Target, a PilZ domain-containing protein: MPFDRRRDRRLGRRLPVSLPARMETLDGDIDALCIDLGSDGLALRSDYVPRAGEHIVIAIQAPDVGGQPSAPLRVKAEVRRCNSVGGGLYEIGFRIVERHG

Starting nanobody, numbered sequentially along its chain: QVKLQESGGGLVQPGGSLRLSCASSVPIFDIFVMGWYRQAPGKQRELVAGIYVIGYTNYADSVKGRFTISRDDAKNTVFLQMNSLTTEDTAVYYCNAGRVTDGGFRNYWGQGTQVTVSS

Predicted complex (target, then binder):
């Protein structure tokens, strides 16, 4: 019996994006680029090196929708991975733990 | 490129409920944000509710607690459950899809479905 690929895809599916973002840390705000989004996680590109398991509030600049300015999308996320991508930049993977309305 | 088809509108008495559906021609997990907007005669189109690919939802203050937006990725459909309707909810309701493309952010609109709340 073949496994249901839809179930696997739903658990880890990510939408590629290119959206400005900001990590709000105790040491101040750090600029980043959001490079993918999903229902349970996201990835940023930045020159910041977080600690493993660090919780960071991330504000993602949403595009204007329906011709109206959008408020930033704010989430609290746990750092799950951090990989160098060269040039002093890192790709940081997060698990979303809270959504701020 | 994205085609949206609304359904579920109609005539309903005050206090009643309706459920609107918006079917997408493309998988909605490829769409950054889906939303419902409404426009009453003589008024500007306003956001009613939105649902983002990250699971984030938002609502206009006037509908909070009464309306619920949801999505069914398997059906490529977004829903708006509308409860406790009043005459102030009378409008044409439009589905919108905001998609990130190589050429930037694009908005796609459905044709609209009429909701009329009247005694």
């Amino acid at each position: 019996m073949p496994f249901d690929r839809r179930r696997d895809r739903r658990l880890g599916r990510r939408l590629p994006v290119s959206l400005p973002a900001r990590m709000e840390t105790l040491d101040g705000d750090i600029d980043a680029l959001c490079i993918d989004l999903g229902s349970d996680g996201l990835a940023l590109r930045s020159d910041y090196v977080p600690r493993a398991g660090e919780h960071i509030v991330i504000a993602i600049q949403a595009p204007d929708v329906g011709g109206q300015p959008s408020a930033p999308l704010r989430v609290k996320a746990e750092v799950r991975r951090c990989n160098s991508v060269g040039g002093g930049l890192y790709e940081i993977g997060f698990r979303i733990v809270e959504r701020h309305g | 490129q994205v085609k949206l088809q609304e359904s579920g509108g109609g005539l309903v008495q005050p206090g009643g409920s309706l459920r609107l559906s918006c079917a997408s021609s493309v998988p909605i997990f490829d769409i950054f944000v889906m939303g419902w907007y409404r426009q009453a005669p003589g008024k500007q189109r306003e956001l009613v509710a939105g649902i983002y690919v990250i699971g984030y939802t938002n609502y206009a203050d006037s509908v909070k607690g009464r309306f619920t937006i949801s999505r069914d990725d398997a059906k490529n459909t977004v829903f708006l459950q509308m409860n406790s309707l009043t005459t102030e909810d009378t409008a044409v309701y439009y589905c919108n899809a905001g998609r990130v493309t190589d050429g930037g952010f694009r908005n796609y609109w459905g044709q609209g479905t009429q909701v009329t709340v009247s005694s």

The structures and outcomes below all come from computational prediction, and none has been measured.

## Variant 1

Binder Y52 in CDR2 rests against target L73, while binder G55 grazes target R99. What does Y52N/G55F do?

Prediction: The variant scores below the starting design, which remains the current lead. No reliable binding pose emerges, so the new contacts are unknown. Losing the ring at 52 or adding bulk at 55 could be responsible.

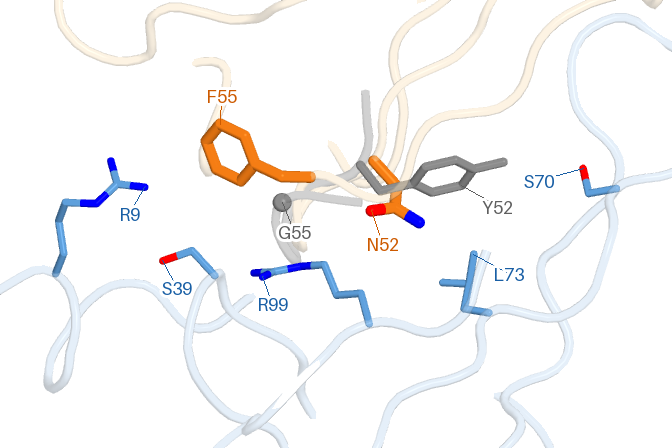
Y52N/G55F near target S39, L73 and R99, with old side chains in gray, new ones in orange and target residues in blue. Throughout, dashed lines are the polar contacts of just the one model drawn; some don't hold up in repeat predictions, and the text doesn't count them.

## Variant 2

Binder V33 in CDR1 contacts target V65, and binder F105 in CDR3 covers target loop residues P63, D64 and V65. How does V33I/F105L fare?

Prediction: It comes out behind the current lead, with no dependable placement on the target. Both mutations preserve hydrophobicity, which suggests that side-chain shape matters along this loop.

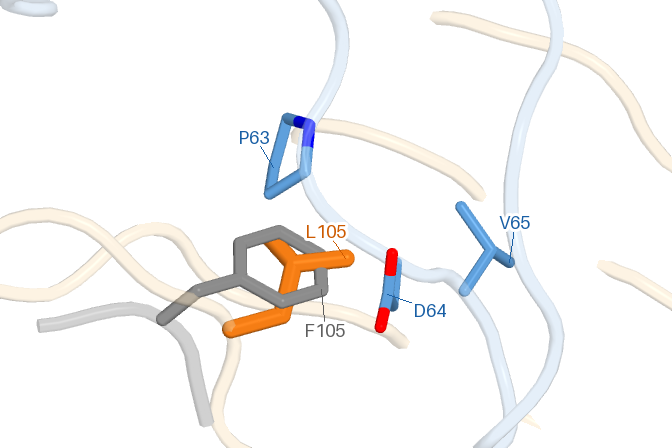
F105L beside target P63, D64 and V65.

## Variant 3

Binder I54 in CDR2 touches target L37 and L73, and its backbone hydrogen-bonds to target R99, which binder G55 brushes. What follows from I54S/G55S?

Prediction: This pair scores below the current lead. The pose is uncertain, but a small, polar serine is plausibly a poor substitute for isoleucine against two leucines.

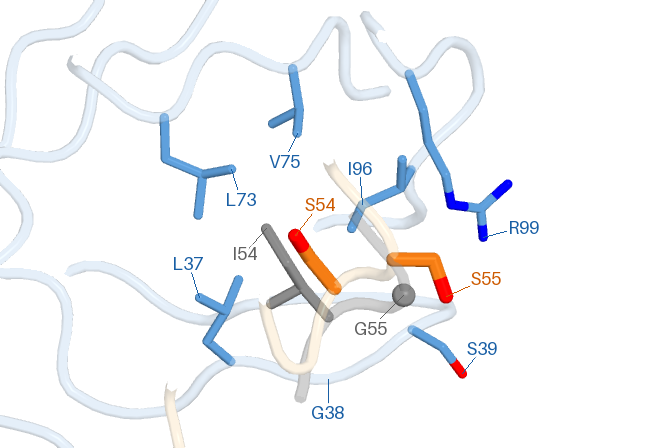
I54S/G55S near target L37, L73 and R99.

## Variant 4

Binder V100 in CDR3 only just reaches target V17. What is the effect of V100F?

Prediction: The variant scores far above the current lead and replaces it, so V100F carries forward. The ring lies against target V17, L19 and P63. It probably fills out a hydrophobic patch that valine is too short to cover.

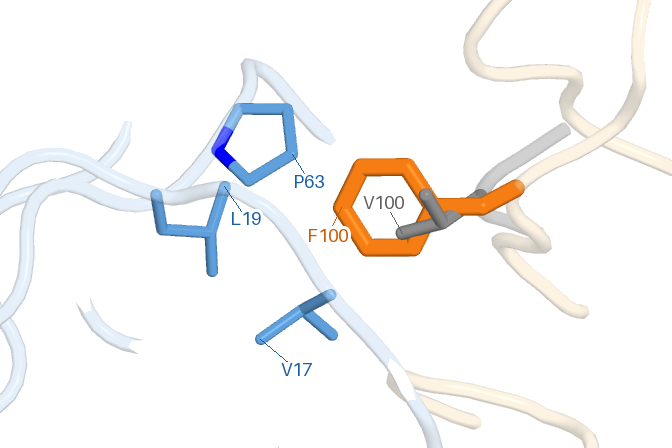
V100F with target V17, L19 and P63.

## Variant 5

Binder I31 in CDR1 makes glancing contact with target L15. Where does I31L place the design?

Prediction: It scores about level with the current lead and is not kept. Leucine has no consistent target contact, suggesting that this position contributes little to the interface.

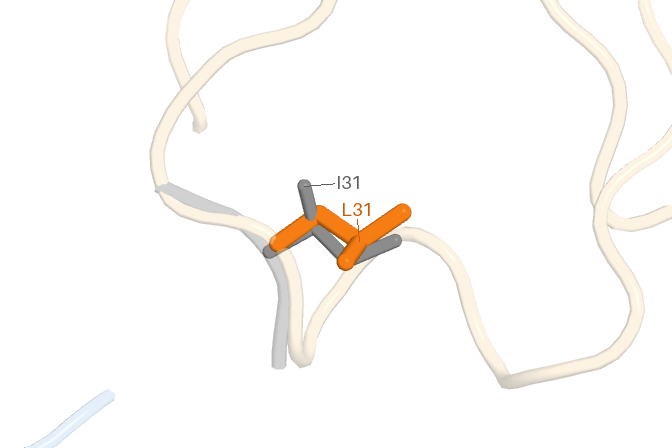
I31L, with no target residue close enough to be drawn.

## Variant 6

Binder Y52 and Y56, both in CDR2, lean on target L73. Y56 also contacts target H100 and G101 and hydrogen-bonds to the H100 backbone. What happens with Y52N/Y56R?

Prediction: The design comes out far behind the current lead, and no trustworthy pose is found. Exchanging both rings for polar or charged side chains may strip the hydrophobic cover from target L73.

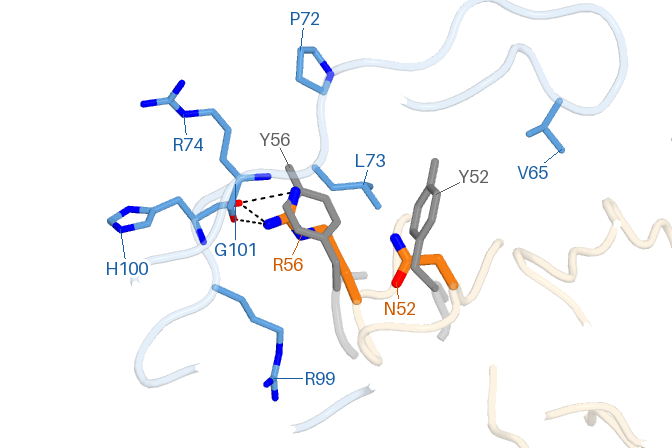
Y52N/Y56R near target L73, H100 and G101.

## Variant 7

Binder I54 sets its side chain against target L37 and L73 and bonds through its backbone to target R99. What does I54S do alone?

Prediction: It scores far below the current lead. Serine keeps the backbone bond and the contact with target L37 but loses L73. Binder F32 also loses target L37, and binder Y56 its bond to target H100, although binder V53 gains target L15. The isoleucine side chain appears to seat its neighbours as well as itself.

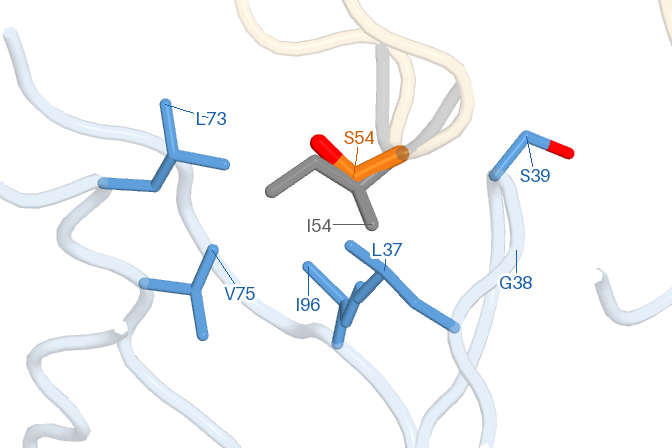
I54S among target L37, L73, V75 and I96.

## Variant 8

Binder D30 in CDR1, initially salt-bridged to target R13, only skims target L15 in the current lead. Binder Y52 contacts target L73. How does D30N/Y52H compare?

Prediction: The variant comes out behind, although both new residues keep the same contacts. The contacts leave the loss unexplained; histidine's smaller, more polar ring is one possible cause.

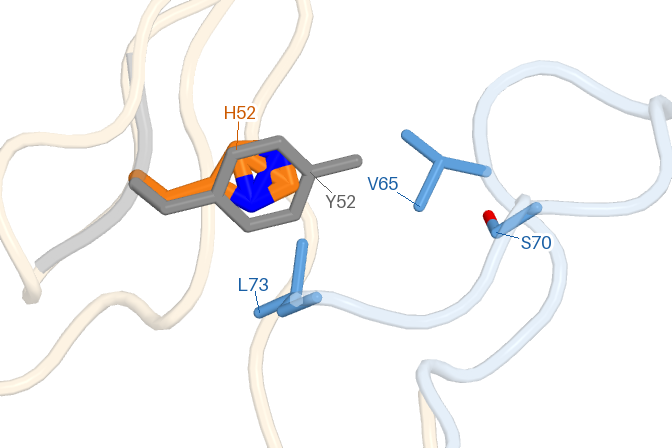
Y52H near target V65, S70 and L73.

## Variant 9

Binder D30 brushes target L15, while binder Y56 spans target L73, H100 and G101 and bonds to the H100 backbone. What results from D30F/Y56E?

Prediction: The pair scores far below the current lead. Binder F30 still hardly reaches the target. Binder E56 contacts target R99 and H100 and hydrogen-bonds to the H100 and G101 backbones, but neither it nor binder I54 now packs against target L73. The polar contacts seemingly cannot repay that loss, though D30F may share the blame.

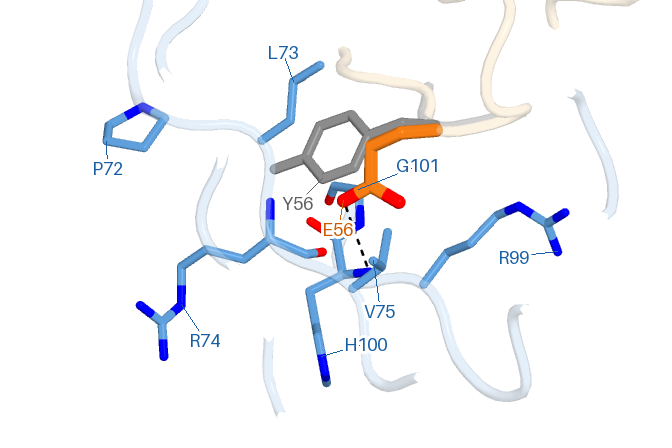
Y56E beside target L73, R99, H100 and G101.

## Variant 10

Binder G55 lightly touches target R99, and binder G103 in CDR3 has no regular target partner. What does G55F/G103L bring?

Prediction: It comes out far ahead and becomes the current lead, carrying both mutations forward. Binder F55 rests on target S39, while binder L103 makes no lasting contact. The added ring is the more visible explanation, but leucine could help by restricting CDR3 flexibility. In hindsight, Y52N looks the likelier problem in variant 1.

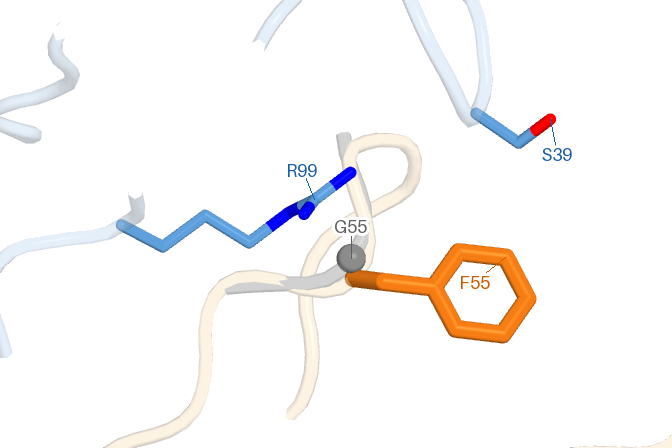
G55F with target S39 and R99.

## Variant 11

Binder Y56 now contacts target L73, R74, H100 and G101, retaining its bond to the H100 backbone. Binder R106 in CDR3 has no stable target contact. How does Y56L/R106E perform?

Prediction: The result is roughly a tie, and the current lead stays. Binder L56 keeps target L73 and G101 without the hydrogen bond, and binder E106 remains unengaged. Binder F32 gains target L73, while binder N107 loses target V65. Hydrophobic contact at 56 may matter more than tyrosine's hydrogen bond.

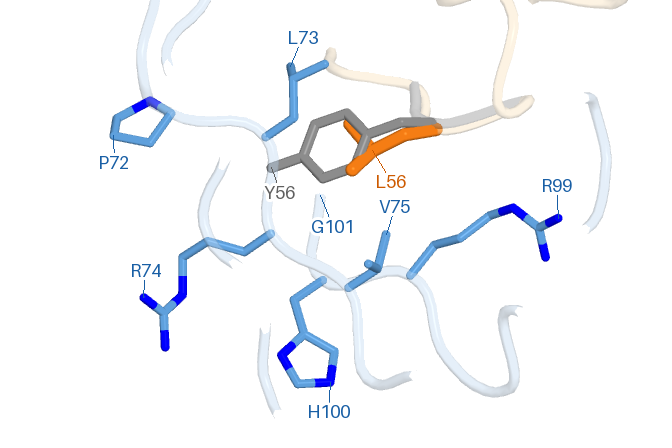
Y56L near target L73, R74, H100 and G101.

## Variant 12

Binder I31 grazes target L15. Binder N107 in CDR3 touches target V65 and hydrogen-bonds to the target G66 backbone. What is expected of I31M/N107E?

Prediction: It scores about the same as the current lead and is set aside. Both new residues reproduce the old contacts, and binder F29 picks up target L15. Glutamate is probably tolerated because the bond to target G66 survives.

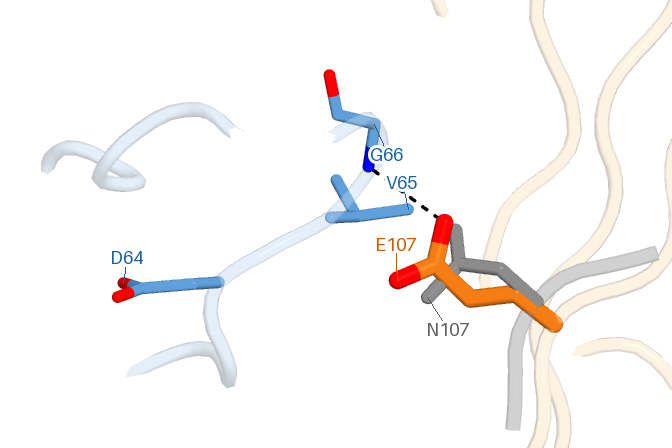
N107E alongside target D64, V65 and G66.

## Variant 13

Binder Y56 covers target L73 and nearby residues and bonds to the target H100 backbone. Binder N107 holds target V65 and G66. Where does Y56T/N107S land?

Prediction: It comes out behind the current lead. Binder T56 contacts only target R99, and binder S107 scarcely reaches target G66, though binder F32 gains target L73. Both shorter side chains lose packing and a hydrogen bond, so either could account for the decline.

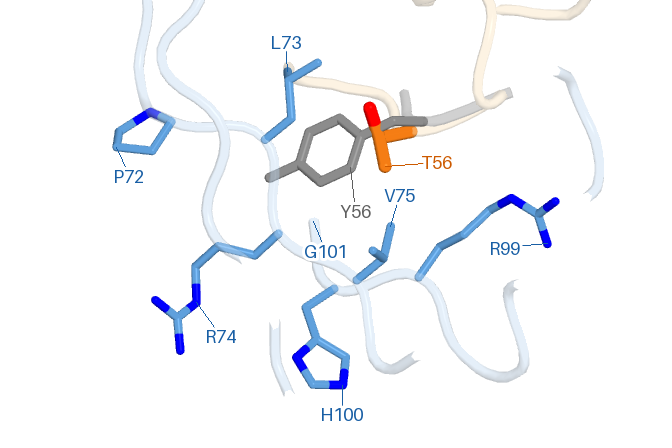
Y56T near target L73, R99 and H100.

## Variant 14

Binder V33 sits against target V65. What does V33A do?

Prediction: Alanine scores below the current lead. It still touches target V65, so no lost partner explains the result. With two fewer methyl groups, it presumably buries less hydrophobic surface.

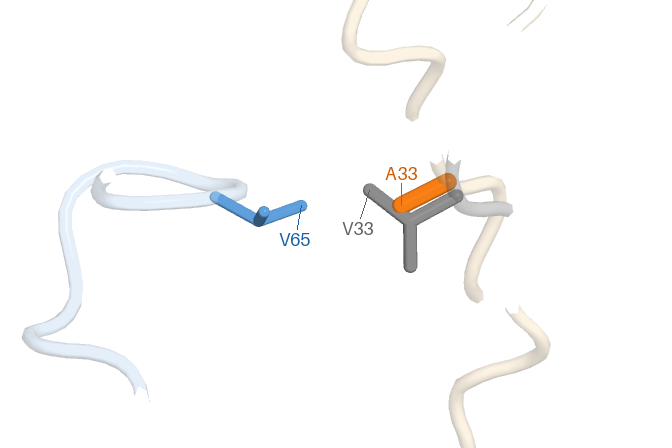
V33A facing target V65.

## Variant 15

Binder Y56 contacts target L73, R74, H100 and G101, while its CDR2 neighbour N58 has no persistent target contact. How does Y56L/N58R turn out?

Prediction: The variant scores above the current lead and takes its place with both mutations. Binder L56 contacts target L73, R99 and G101. Binder R58 hydrogen-bonds to the backbones of target A71 and P72 and lies against A71 and G101. Binder F32 again gains target L73, and binder N107 loses target V65. Since Y56L with R106E only ties, the gain likely comes from arginine, whose long side chain can donate hydrogen bonds to distant carbonyls.

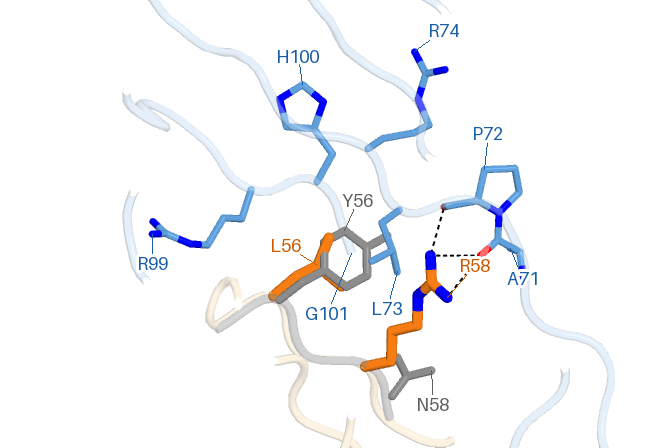
Y56L/N58R with target A71, P72, L73 and G101.

## Variant 16

Binder Y52 leans on target L73, and binder F55 on target S39 and R99. What is the effect of Y52T/F55Y?

Prediction: This design comes out far behind the current lead. Binder T52 hardly reaches target L73, while binder Y55 keeps target S39 but loses R99. The result fits a need for tyrosine's large ring at 52, although that position is not changed alone.

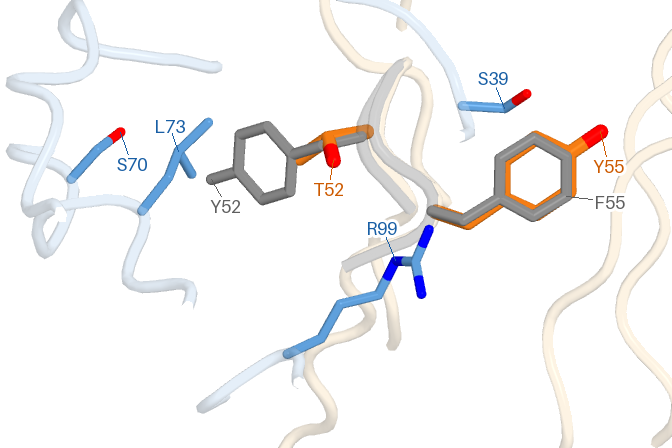
Y52T/F55Y near target S39, L73 and R99.

## Variant 17

Binder L56 contacts target L73, R99 and G101, and binder F100 covers target V17, L19 and P63. What happens with L56S/F100H?

Prediction: The pair scores far below the current lead. Both new residues make only glancing contacts. Binder F32 loses target L73 and binder F105 loses target V65, which binder Y37 now touches. Smaller, more polar side chains probably weaken two hydrophobic patches at once.

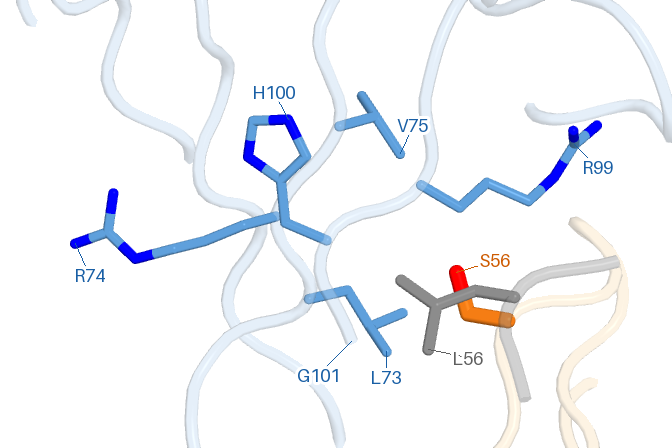
L56S near target L73, V75 and R99.

## Variant 18

Binder L56 lies against target L73, R99 and G101. How does L56N compare?

Prediction: Asparagine comes out behind the current lead. It keeps target L73 and R99 and adds hydrogen bonds to the target R74 and G101 backbones. Since the two side chains are similar in size, the cost of burying a polar amide may outweigh those bonds.

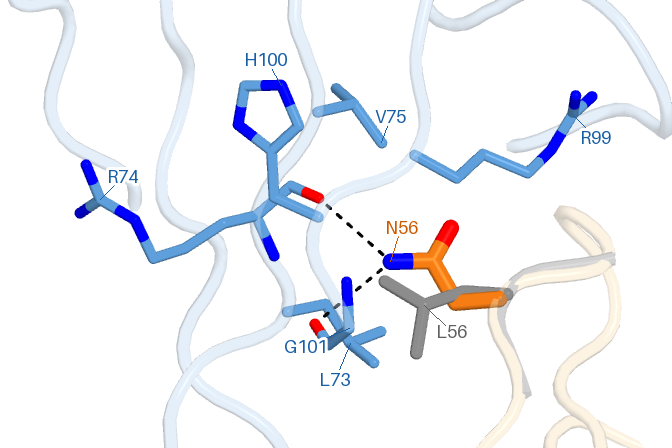
L56N beside target L73, R74, R99 and G101.

## What the predictions favor

The best design is variant 15, which carries G55F/Y56L/N58R/V100F/G103L and scores far above the start, with a confidently predicted interface: QVKLQESGGGLVQPGGSLRLSCASSVPIFDIFVMGWYRQAPGKQRELVAGIYVIFLTRYADSVKGRFTISRDDAKNTVFLQMNSLTTEDTAVYYCNAGRFTDLGFRNYWGQGTQVTVSS

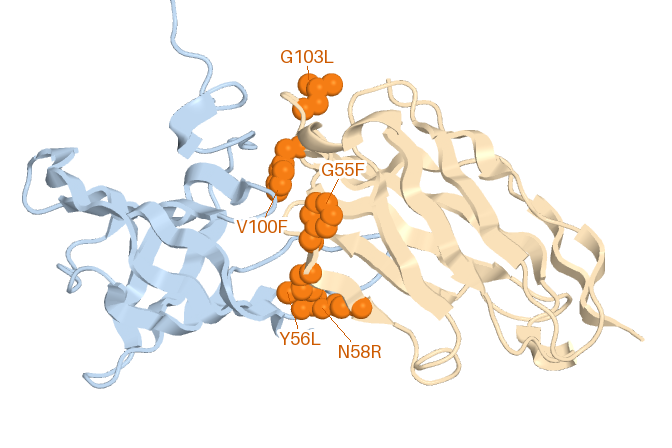
The final complex, with the target in pale blue, the binder in pale orange and side chains that differ from the start as orange spheres.

The predictions favor broad hydrophobic coverage of this target. Binder F32 spans target L15, L19, L37, A62, P63 and L73, and binder F100 adds a ring over target V17, L19 and P63. Target L73 is also surrounded by binder Y52, I54 and L56. Single mutations support phenylalanine at 100, isoleucine at 54 and a hydrophobic residue at 56, where leucine and tyrosine both appear to serve. Support for tyrosine at 52, phenylalanine at 55 and arginine at 58 comes only from paired mutations.

Along the target loop from P63 to G66, the favored design keeps binder V33 and F105 and framework residues Y37 and W109, with Y37 and N107 bonding to the target backbone. Polar side chains seem most useful there and at binder 58. Binder position 31 tolerates other hydrophobic residues, and 107 accepts glutamate.

The predictions argue against shrinking binder V33, giving up the tyrosine at 52, or placing small or polar residues at 54, 56 or 100. At 56, even extra hydrogen bonds do not appear to make up for a hydrophobic side chain.